Mutating a minibinder against a VCBS repeat-containing protein from Adineta ricciae

Target sequence: MLYSSDYSPQSLAMGDFNNDNLMDITTANYNNDNIDIYFGYGNGTFYLNNITLETGSQTKPYAIAVGMFNNDTFLDIIVVNYGSNNVGIFLGYGDGSFMDMKVFAIGYGSLPFSILPGHFNNDQMLDFVVANEGTDNLKIFLQTC

Starting binder, 63 residues: PPEGFRELVVRLRSKDGRSKRIVLRAPDDEAREIKQRGLREVAAFLSESPGDYEIEARLRRLQ

The site was a stretch of target strands and adjoining loops. The binder's helix 1 laid Leu39 on a largely nonpolar patch including target Leu116, Val129 and Leu138, with target Phe113, Glu133 and Asp136 toward one end and Phe120 toward the other. Binder strand 3 ran beside target residues 136 to 140. All complexes were modelled, so the structures and binding outcomes are predictions, not measurements. Each round was built on and compared with the best design so far, called the reference.

Round 1 changed Arg32 to His in helix 1, and Ala57 to Phe and Arg58 to His in strand 3. The modelled interface deteriorated sharply, and the binder could not be placed reliably. Arg32 had hydrogen-bonded to target Tyr62, rested on Phe113 and formed a salt bridge with Glu133, a combination the shorter, mostly neutral histidine would struggle to reproduce. Phe57 may also have crowded target Leu138. The starting design remained the reference.

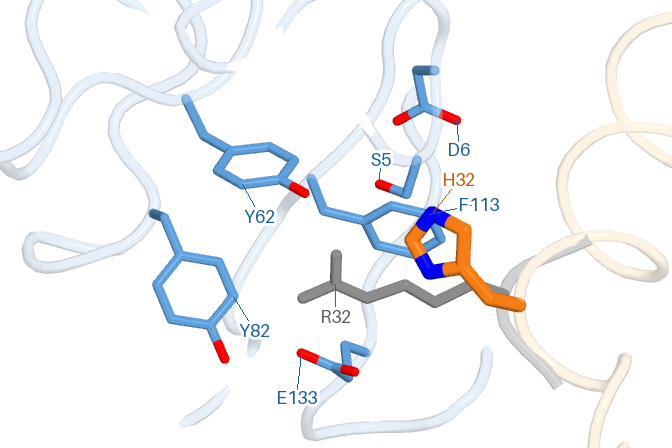
Arg32 to His, overlaid on the reference pose near target Tyr62, Phe113 and Glu133, with the old side chain gray, the new one orange and target residues blue. These views use one predicted model apiece and draw its polar contacts as dashes; the text counts only contacts that most of the models share.

Round 2 made two helix mutations, Arg40 to Ala and Val42 to Phe, and was computed to be strongly unfavorable. No dependable pose emerged. Alanine removed the long chain that had lain against target Leu116, while phenylalanine added a ring where valine had only grazed Val129 and Leu138. Lost packing or crowding could each have been responsible.

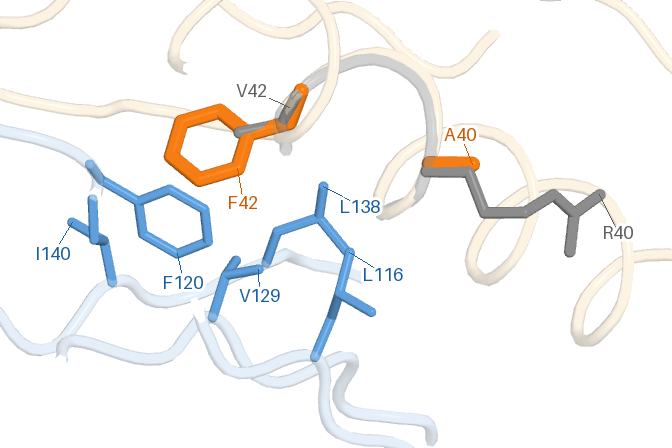
Val42 to Phe and Arg40 to Ala, with target Leu116, Val129 and Leu138.

Round 3 took Gln36 to Tyr, Leu39 to Met and Leu46 to Phe, all in the helix. The prediction was far less favorable. Met39 and Phe46 kept their predecessors' partners, and Tyr36 added target Ser114 to Phe113. However, binder Arg40, Pro50 and Ile55 lost packing on target Leu116, Asn122 and Leu138, respectively, suggesting that the larger side chains seated the binder less evenly.

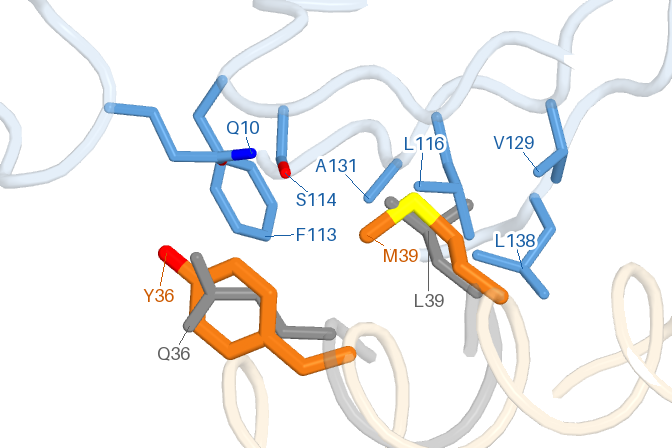
Leu39 to Met and Gln36 to Tyr, with target Phe113, Ser114, Leu116 and Leu138.

Round 4 changed helix Lys35 to Arg and loop Pro50 to Arg, and the modelled interface deteriorated greatly. Arg35 preserved the salt bridge to target Asp136 but traded packing on Asn132 and Asp136 for Glu133. Arg50 gained hydrogen bonds to the target backbone at His119 and Asn121. Meanwhile, binder Leu39 lost target Leu138 and binder Leu59 lost Asp136. The new polar contacts apparently did not make up for the disturbed packing.

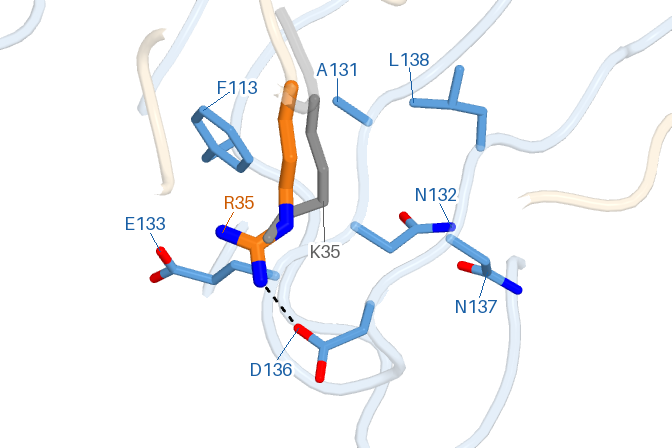
Lys35 to Arg, with target Phe113, Asn132, Glu133 and Asp136.

In round 5, Gln36 to Leu and Gly51 to Met were computed to be highly unfavorable, leaving the binding position uncertain. Gln36 had rested on target Phe113, and loop Gly51 had made a backbone hydrogen bond with target Phe120. Glycine permits backbone angles that other residues resist, so methionine may have distorted the loop, though Leu36 could not be ruled out.

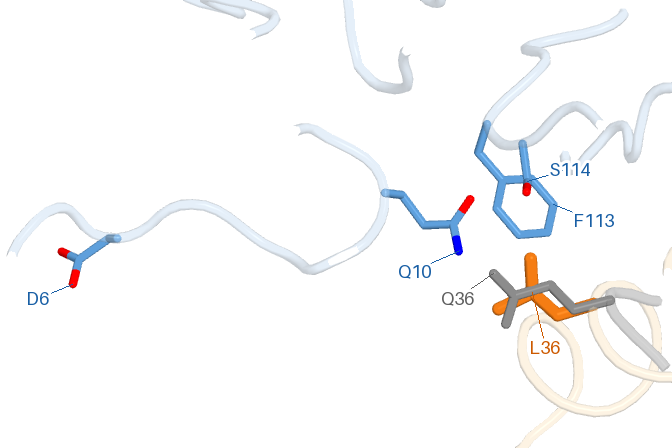
Gln36 to Leu, with target Phe113 and Ser114.

Round 6 combined Val42 to Ser, Leu46 to Gln and Leu59 to Phe. The computed result was much worse, with no credible placement. Two nonpolar helix residues, facing target Val129, Leu138 and Phe120, became polar, which probably suited that greasy surface poorly. On strand 3, a rigid ring also replaced the leucine lying against target Asp136.

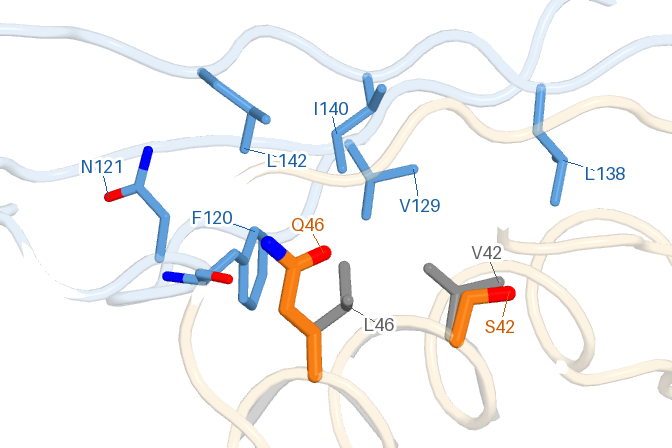
Leu46 to Gln and Val42 to Ser, overlaid on the reference pose near target Phe120, Val129 and Leu138.

Round 7 changed Arg32 to Tyr, Ser47 to Val and Arg58 to Gln. The modelled interface deteriorated markedly. Tyr32 still lay on target Phe113 but lost the Tyr62 hydrogen bond and the Glu133 salt bridge. Helix Val47 gained packing on target Phe120, and position 58 stayed at the fringe of Asp136. Losing arginine's polar interactions at 32 seemed the likeliest cause. The reference was still the starting design.

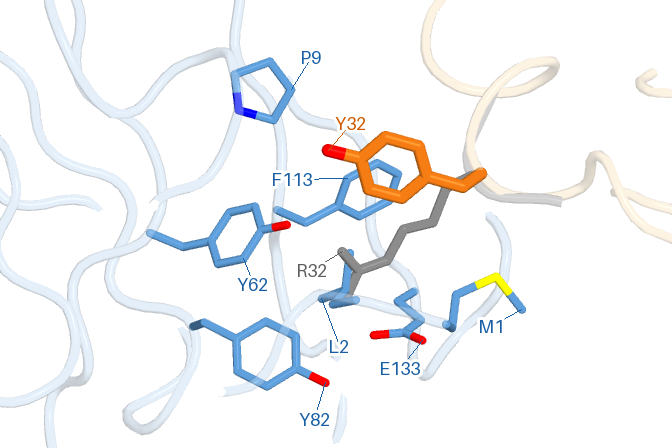
Arg32 to Tyr, with target Tyr62, Phe113 and Glu133.

Round 8 made Tyr53 to Trp and Ile55 to Met in strand 3. The pair was computed to be favorable and became the reference. Trp53 only brushed the target, and Met55 covered target Leu138, Lys139 and Ile140 as isoleucine had. Farther along, binder Ala57 and Leu59 gained backbone hydrogen bonds to target Leu138 and Asp136. Binder Lys35 also reached Leu138, while binder Asp52 lost its hydrogen bond to Asn121. The mutations may have let the strand settle into pairing with the target, but neither could be credited alone.

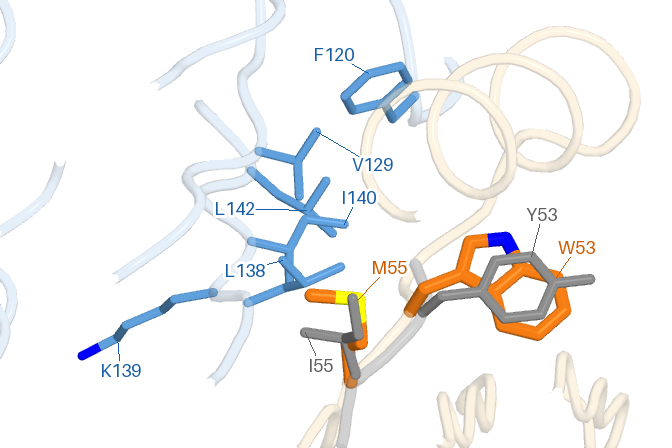
Ile55 to Met and Tyr53 to Trp, with target Phe120, Leu138, Lys139, Ile140 and Leu142.

Round 9 changed Arg32 to Phe and Asp52 to Trp. The prediction turned strongly unfavorable, and no trustworthy pose was found. Phenylalanine had neither a charge for target Glu133 nor a hydrogen-bonding group for Tyr62. Loop Asp52 had only skimmed target Leu142, and the effect of a bulky ring there was unresolved.

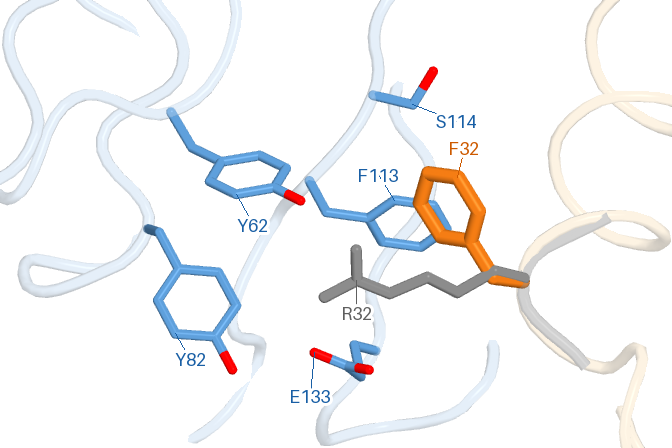
Arg32 to Phe, overlaid on the reference pose near target Tyr62, Phe113 and Glu133.

With Ser47 to Arg, Pro50 to Asp and Gly51 to Asp in round 10, the modelled interface deteriorated. Arg47 packed against target Phe120 and hydrogen-bonded to the backbone of Pro117. But Asp50 gave up proline's packing on target Asn121, and Asp51 lost the backbone bond to Phe120. The loop's original shape appeared to matter more than the added helix contacts.

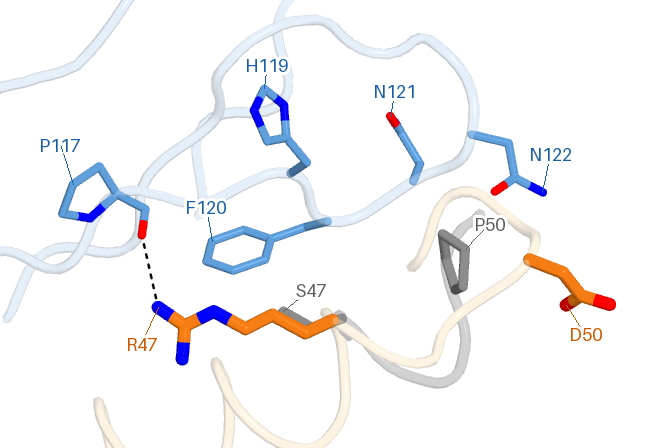
Ser47 to Arg and Pro50 to Asp, with target Pro117, Phe120, Asn121 and Asn122.

Round 11 took Val10 to Ala, Leu46 to Glu and Pro50 to Thr, and was computed to be very unfavorable. The binder shifted. Ala10, in strand 1, and Thr50 made no lasting target contact, and Glu46 kept target Phe120 but lost Ile140. Binder Leu39 and Arg40 both came off target Leu116, which Val42 picked up. A charge against nonpolar residues, together with the altered loop, may have displaced the helix.

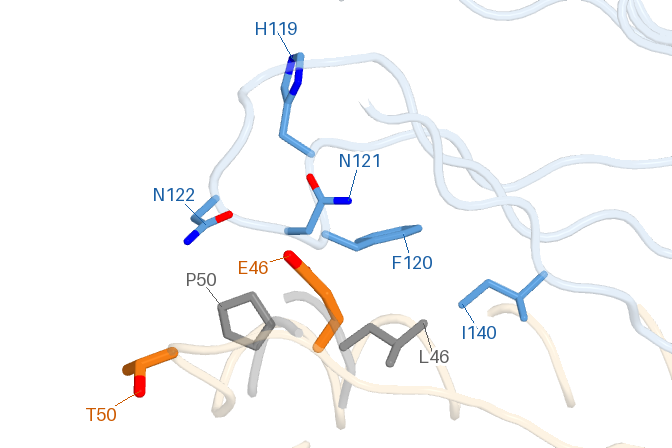
Leu46 to Glu and Pro50 to Thr, with target Phe120, Asn121 and Ile140.

Round 12 changed Gln36 to Arg, Leu39 to Ile and Arg58 to Gln. The modelled interface improved, and all three entered the reference alongside Trp53 and Met55. Arg36 stretched beyond target Phe113 to Pro9. Ile39 retained leucine's partners, while Gln58 hydrogen-bonded to the target backbone at Asp136 as well as Thr135. Binder Leu8 and Val42 gained packing on target Leu138 and Val129. This suggested a snugger overall fit, though the individual contributions were not separated.

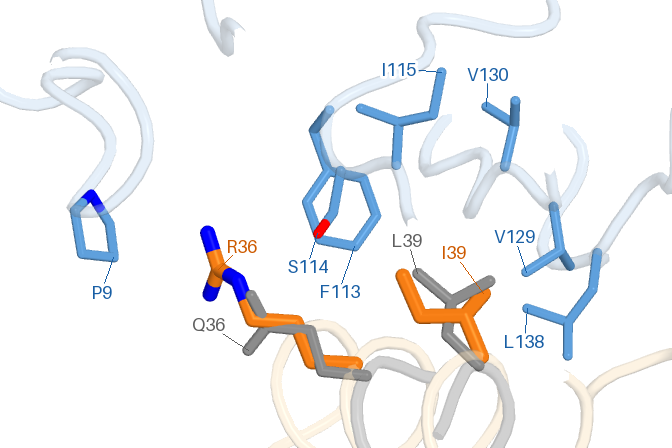
Leu39 to Ile and Gln36 to Arg, with target Pro9, Phe113, Val129 and Leu138.

Round 13, Arg36 to Met with Leu59 to Ala, was computed to be unfavorable. Met36 stayed on target Phe113 but exchanged Pro9 for Tyr3. Ala59 kept both its backbone bond and its packing with target Asp136. With so little changed, the contacts did not clearly explain the decline.

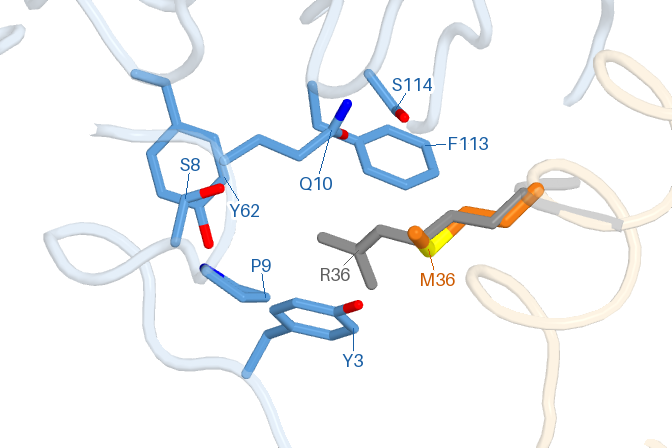
Arg36 to Met, with target Tyr3, Pro9 and Phe113.

Round 14 changed Lys35 to Leu and Leu46 to Met, and the modelled interface deteriorated. Leu35 still touched target Phe113 and Leu138 but could not form the Asp136 salt bridge, and binder Arg36 lost target Pro9. Met46 added target Ile140 to Phe120. The missing charge pair plausibly outweighed that extra packing.

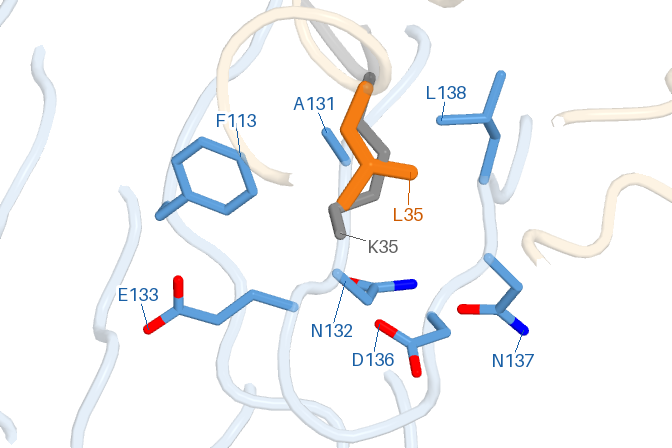
Lys35 to Leu, with target Phe113, Asp136 and Leu138.

In round 15, Gly51 to Lys and Leu59 to Trp proved heavily unfavorable in the computation, and the binder had no well-defined position. Both original residues had made backbone hydrogen bonds, to target Phe120 and Asp136 respectively. Restricting the loop or adding bulk to the strand could have disrupted these attachments.

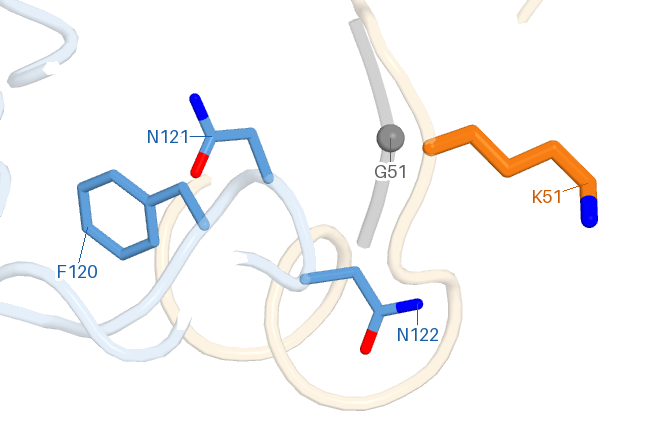
Gly51 to Lys, with target Phe120, Asn121 and Asn122.

Round 16 made Arg32 to Lys and Pro50 to Leu. The modelled interface deteriorated severely, with no reliable pose. Lysine kept the charge but lacked arginine's reach and broad guanidinium group, which may have been needed to engage target Tyr62 and Glu133 together. Replacing the proline against target Asn121 and Asn122 was an equally possible cause.

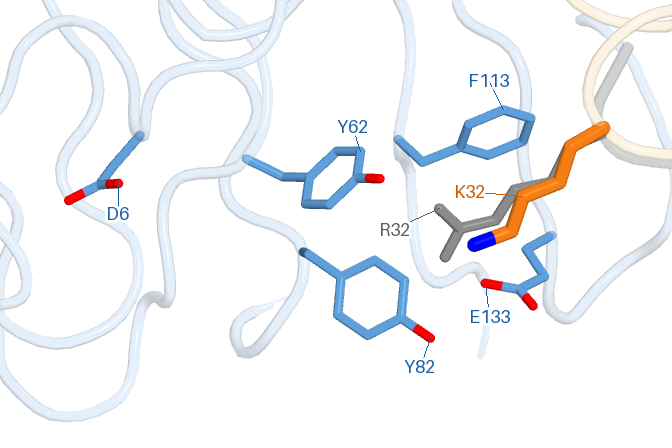
Arg32 to Lys, with target Tyr62, Phe113 and Glu133.

The best design came from round 12 and carried Gln36 to Arg, Leu39 to Ile, Tyr53 to Trp, Ile55 to Met and Arg58 to Gln. It was predicted to be far more favorable than the start, with a confidently modelled interface.

Final binder: PPEGFRELVVRLRSKDGRSKRIVLRAPDDEAREIKRRGIREVAAFLSESPGDWEMEAQLRRLQ

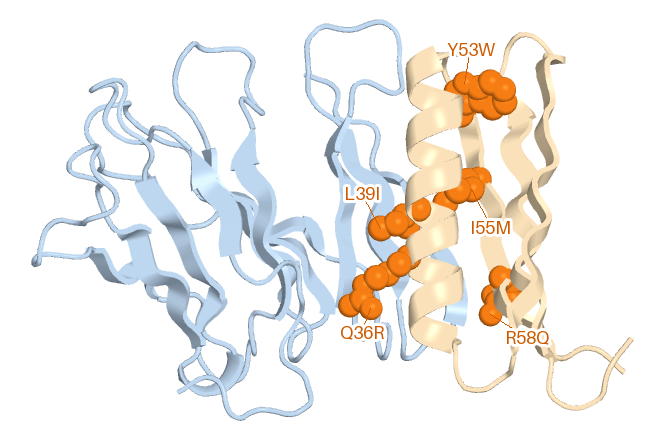
The whole final complex, with the target pale blue, the binder pale orange and side chains that differ from the start as orange spheres.

Against this target, the predictions favored a helix with a nonpolar middle and a positively charged end. Binder Ile39 and Val42 covered the patch around target Val129, with Ala43 and Leu46 extending to Phe120. Arg32 served target Tyr62 and Glu133, Lys35 paired with Asp136, and Arg36 spanned Phe113 and Pro9. Beside the helix, the models favored strand 3 pairing with the target backbone through Ala57 and Leu59, supported by Met55 packing and Gln58 hydrogen bonds. Binder Pro50 and Gly51 held the loop against target residues 120 to 122.

The predictions argued against replacing binder Arg32, Lys35, Pro50 or Gly51, putting polar residues at 42 or 46, and placing large rings at 42, 57 or 59. Every mutation was tested in combination, so these preferences remain inferences, best supported at 32, 50 and 51, where several different replacements all accompanied a predicted decline.